# Binding a nucleotidyltransferase domain with a helical minibinder

This site sets a cluster of carboxylates beside aromatic and aliphatic side chains. Covering nonpolar surface is generally favorable, but stripping water from a charge is costly, and a binder here must reconcile the two. The target is a polymerase beta nucleotidyltransferase domain-containing protein from Bacteria candidate phyla.

Target sequence: MEKTDIEEKINEIKNRIVREYKPEKIILFGSYAWGEPHKDSDFDFFIIKDTQTPSLKRIEEVDRIFSRREFPMDFLVYTPEQVENRLKIGDLFVKDILTNGKVLYEAGR

Starting minibinder, 65 residues: SARERRVRFAGFKLLAKLLGALQDDPNSPESKRLKRKARVMVKRAKRVGPPLAELAAAIQALINQ

All structures and binding outcomes here are computed rather than measured. Each design is compared with the parent sequence, the best so far, and its replacements carry forward only if it improves on that sequence. Replacements are always in the binder, and lie in its first helix except at position 30, in the second.

## The acidic cluster and its aromatic neighbors

All told, the K13E variant is predicted to bind the target more weakly. Neither it nor the starting sequence can be placed reliably on the target, so contacts cannot explain the result. Repulsion from the target's carboxylates is a tentative reason.

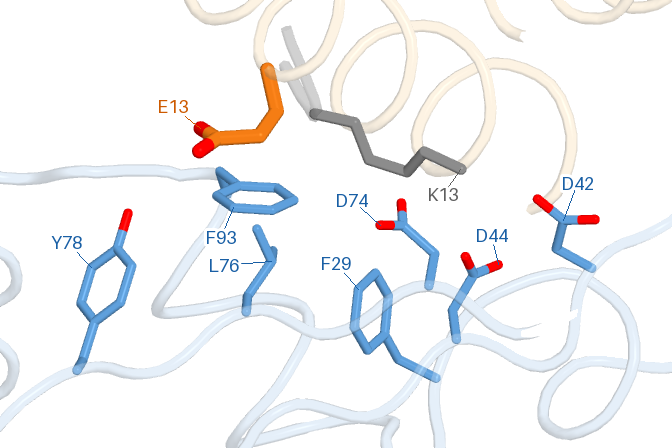
K13E near target F29, D42, D44 and D74, with the old side chain gray, the new one orange and target residues blue. In every panel, a dashed line is a polar contact in that particular model; a bond that most other predictions lack is treated as absent in the text.

F12N greatly stabilizes the modelled complex and joins the parent sequence. The binder now takes up a well-defined position, with its N12 against target F93. The phenylalanine may have been too bulky or too nonpolar, but there is no dependable earlier structure for comparison.

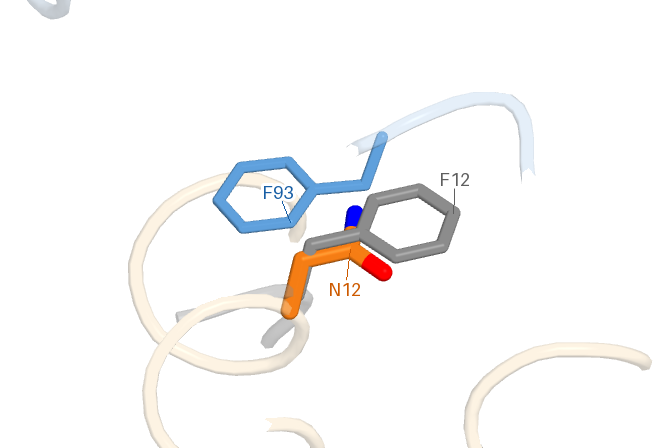
F12N beside target F93.

## The start of a target helix and the adjoining strands

The verdict on N12L+D24T is sharply reduced predicted binding. In the parent sequence, binder N12 meets target F93, while binder D24 rests on target P54 and S55 and hydrogen-bonds to the backbone of S55 and L56. The variant has no reliable placement, and either replacement could be responsible.

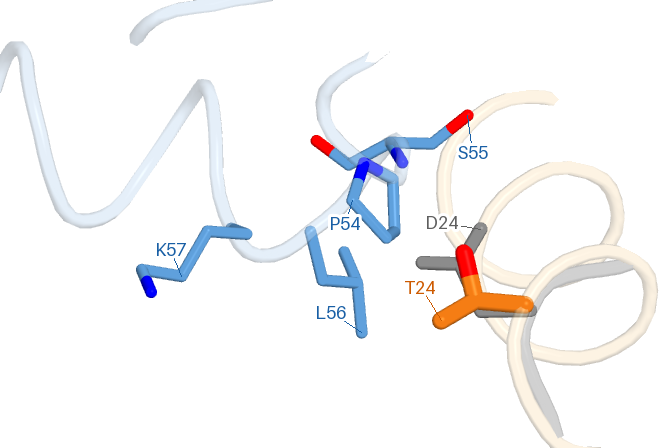
D24T near target P54, S55, L56 and K57, with the variant laid onto the earlier design's pose.

The D24F variant is expected to bind far more weakly, and its position is uncertain. Target S55 and L56 begin a helix, where exposed backbone NH groups typically welcome a carboxylate. Phenylalanine cannot provide such a cap, which probably explains the loss.

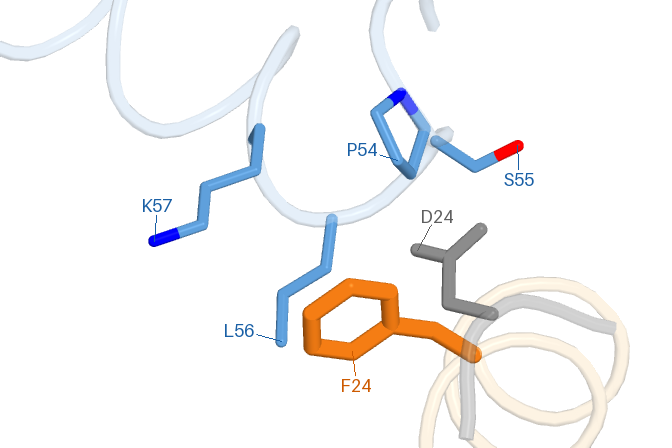
D24F beside target P54, S55, L56 and K57.

K13R+K17M strongly destabilizes the computed complex, leaving no clear binding mode. In the parent sequence, binder K13 lies against target F29 and F93 and forms salt bridges with D42, D44 and D74. Binder K17 crosses target I59 and L76 and also pairs with D74. Lysine suits this mixed surface because it offers a hydrocarbon stem and a charged tip. Arginine reshapes one tip and methionine removes the other charge, and their effects cannot be separated.

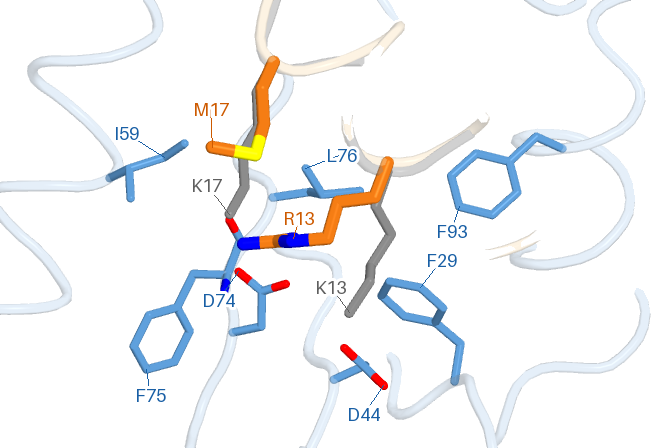
K13R+K17M near target F29, D44, I59, D74 and L76, with the variant laid onto the earlier design's pose.

For D24E, the verdict is much reduced predicted binding. Glutamate still touches target P54, but loses the contact with S55 and the backbone hydrogen bonds. Since the charge is conserved, the extra methylene probably puts the carboxylate out of position for capping.

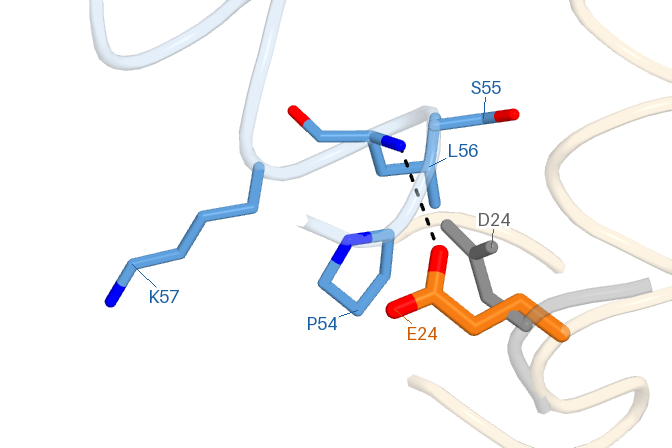
D24E beside target P54, S55, L56 and K57.

## The helical flanks

Overall, the L15H+E30A variant is predicted to bind more strongly, and both replacements carry forward. Binder L15 has no persistent target contact, whereas H15 grazes target R86, and binder L19 now settles against that arginine too. Binder E30 lies on target L56, which A30 only brushes. Removing a carboxylate from beside a leucine may help, but neither replacement is tested alone.

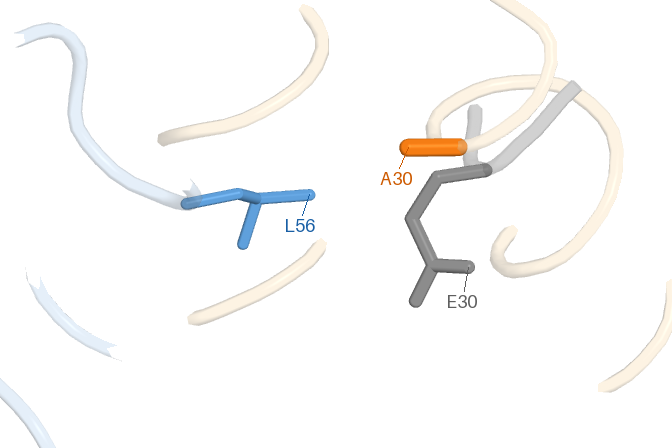
E30A beside target L56.

L19P destabilizes the modelled complex. Position 19 loses target R86, and binder D24 loses its packing with target S55 and its hydrogen bond to L56. Binder A16 gains contact with target F93 and a backbone hydrogen bond to Y78, evidently without compensating. Proline lacks a backbone NH and may distort the binding helix.

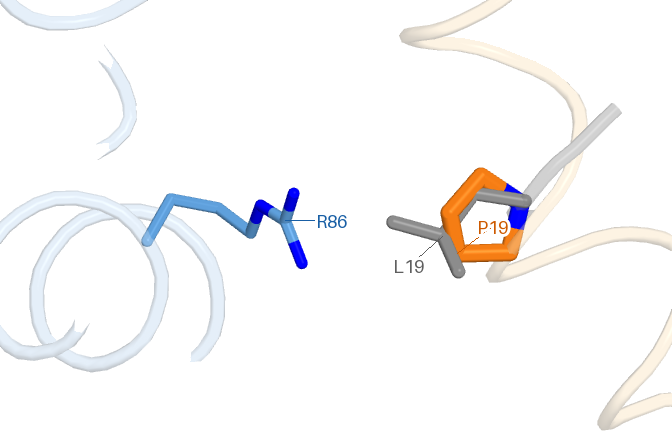
L19P beside target R86.

The computed verdict on K17G+A30Q is greatly reduced binding. The binder sits differently, and neither new residue keeps a lasting target contact. Losing the lysine's hold on target I59, L76 and D74 is a plausible cause, as is glycine's flexibility, though A30Q may contribute.

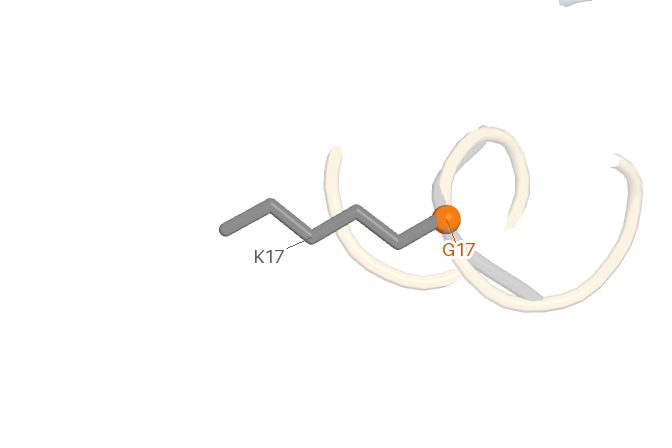
K17G with the old binder laid onto the new pose and no target residue close enough to draw.

The D24H+A30I variant is predicted to bind much more weakly. Binder H24 touches target P54 and K57 without the aspartate's hydrogen bonds, while binder I30 leans on target L56. Binder K17 and L19 also lose target I59 and R86, respectively. The result fits a need for the cap, although it does not isolate position 24.

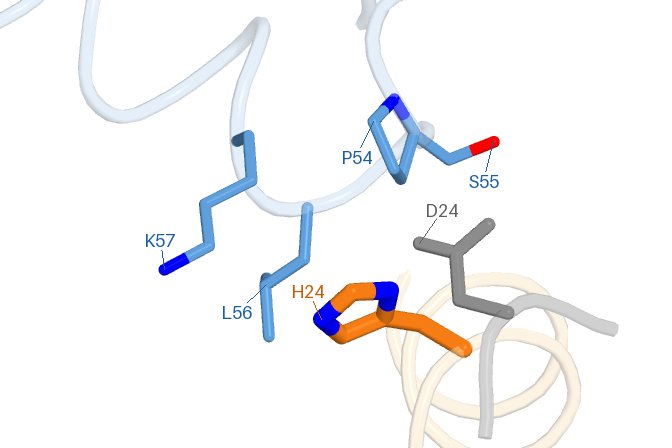
D24H beside target P54, S55, L56 and K57.

G20A+D24E greatly destabilizes the predicted complex. Binder G20 skims target S55, and A20 skims both S55 and Y78. Binder E24 keeps contact with target P54 and S55 and gains a salt bridge to R58, but again lacks the backbone hydrogen bonds. D24E fares poorly by itself in an earlier parent sequence, so it may account for this loss despite the new ion pair.

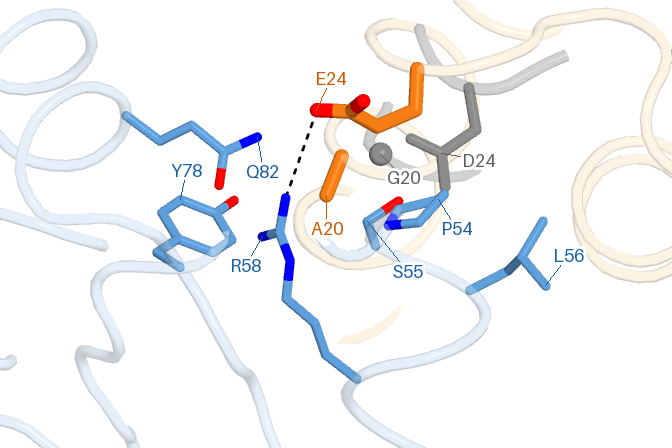
G20A+D24E near target P54, S55, R58 and Y78.

## The rim near target W34 and E36

The verdict on R6I is essentially unchanged predicted binding, so the parent sequence stays. Neither side chain engages the target consistently, which fits the neutral result. Binder L19 loses target R86 at no evident cost.

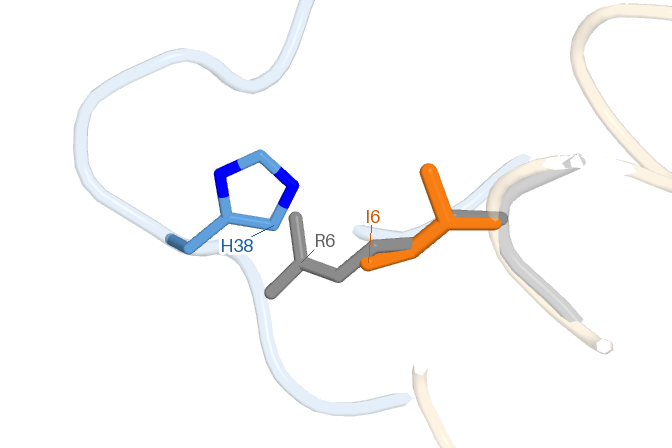
R6I near target H38.

All told, the R5Y variant is expected to bind about as well as the parent sequence and is not kept. A salt bridge to target E36 gives way to a hydrogen bond to target W34. The two may be of similar value, or both may matter little.

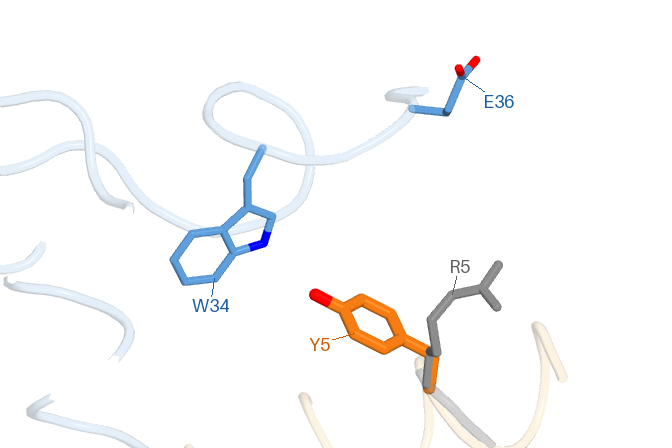
R5Y beside target W34 and E36.

## The strand surface

K13N+A16F severely destabilizes the modelled complex, and the binder can no longer be placed with confidence. Neutral asparagine cannot reproduce the lysine's salt bridges to target D44 and D74. Binder A16 already touches target L76, so phenylalanine may not fit there. Either change could suffice.

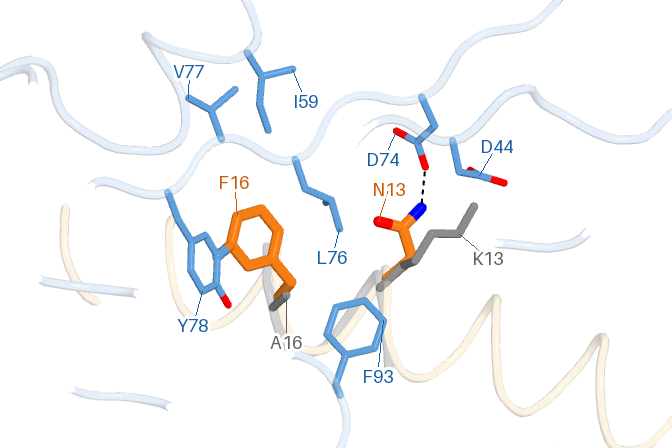
K13N+A16F near target D44, D74, L76, Y78 and F93.

For K13Y+A30M, the prediction is greatly reduced binding. Binder Y13 contacts target F29, D44, D74 and L76, and hydrogen-bonds to D74 and the backbone of F75. Binder M30 rests on target L56, while binder K17 loses target I59. Neutral contacts seem a poor substitute for salt bridges among clustered carboxylates, though the methionine's share is unknown.

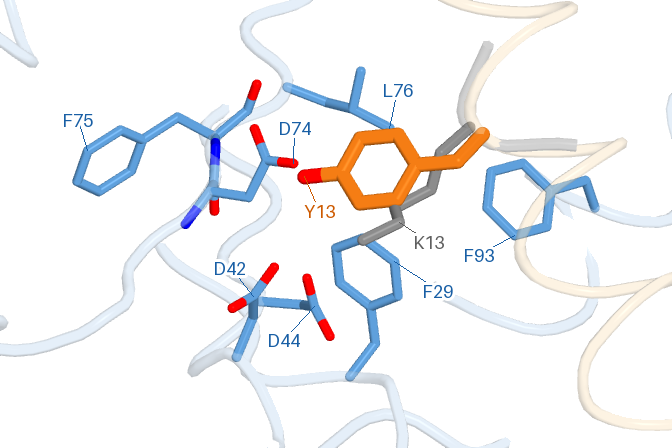
K13Y among target F29, D44, D74, F75 and L76.

## The nonpolar patches around target L56 and F29

The A21V variant is predicted to bind more weakly. Both side chains touch target L56, but with valine, binder D24 loses its packing with target S55 and its hydrogen bond to L56. Binder K13 trades packing against target F93 for D74, and binder A16 gains target F93 and a backbone hydrogen bond to Y78. The shift resembles that with L19P and suggests that the branched side chain nudges the helix out of place.

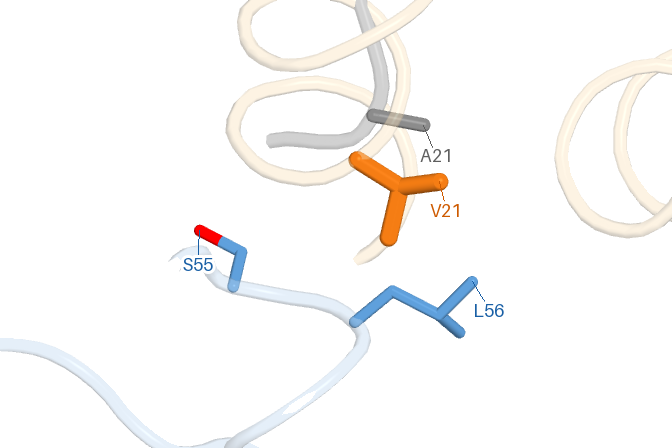
A21V beside target S55 and L56.

D24Y strongly destabilizes the computed complex. Tyrosine lies against target P54 and K57 without capping the backbone. Binder K13, K17 and L19 lose target F93, I59 and R86, respectively, so the disturbance appears to spread along the helix.

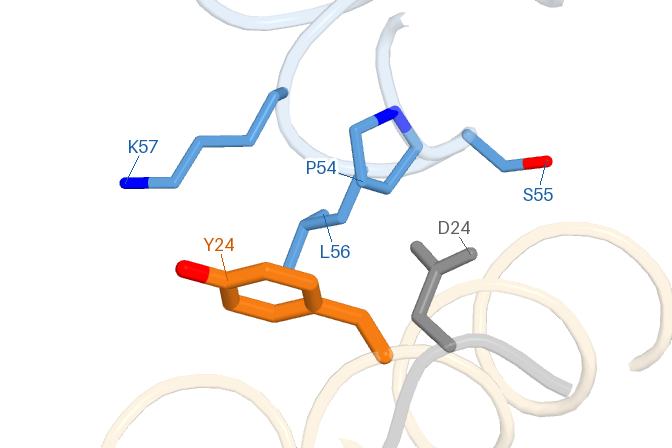
D24Y beside target P54, S55, L56 and K57.

The verdict on F9L is improved predicted binding, and the replacement is kept. Binder F9 contacts target F29, G30, W34, D44 and F93, whereas L9 retains only F29 and G30. Binder K13 gains packing against target D44 and loses F93, and binder L19 leaves target R86. The smaller side chain may let the lysine settle more closely into the acidic cluster.

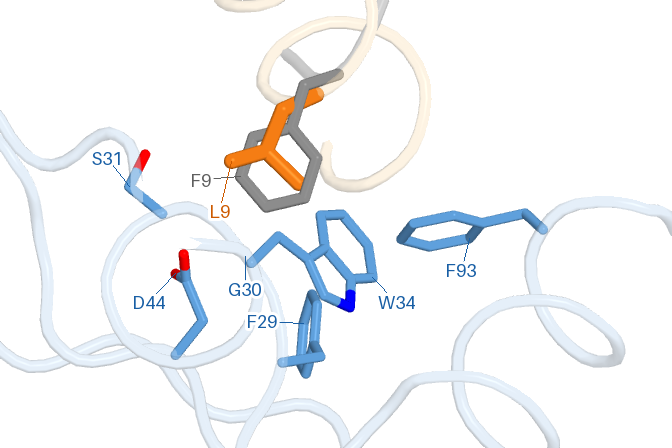
F9L among target F29, G30, W34, D44 and F93.

## The whole interface

The best design carries F9L+F12N+L15H+E30A. It is predicted to bind far better than the start, with a confidently modelled interface.

Its sequence: SARERRVRLAGNKLHAKLLGALQDDPNSPASKRLKRKARVMVKRAKRVGPPLAELAAAIQALINQ

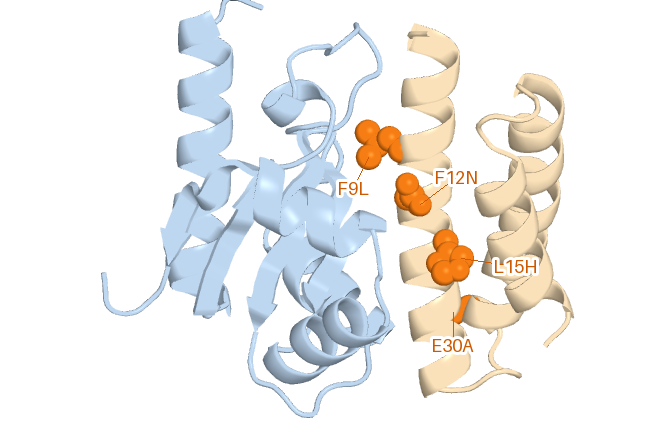
The final complex, with the target pale blue, the binder pale orange and side chains that differ from the start as orange spheres.

The predictions favor a helix anchored by two kinds of polar interaction. Binder K13 and K17 bring positive charge to the cluster of target D42, D44 and D74 while covering nonpolar neighbors, although most evidence for them comes from paired replacements. Binder D24 caps the target backbone at S55 and L56, and even glutamate does not stand in for it.

Around these anchors, the predictions favor modest side chains: leucine at binder position 9 against target F29 and G30, asparagine at 12 against target F93, and alanines at 16 and 21 against target L76 and L56. Binder H15 and A30 are favored as a pair, while positions 5 and 6 tolerate the replacements tried. The models argue against removing or reversing the lysine charges, replacing the aspartate, adding bulk at the close-fitting alanines and putting proline within the binding helix.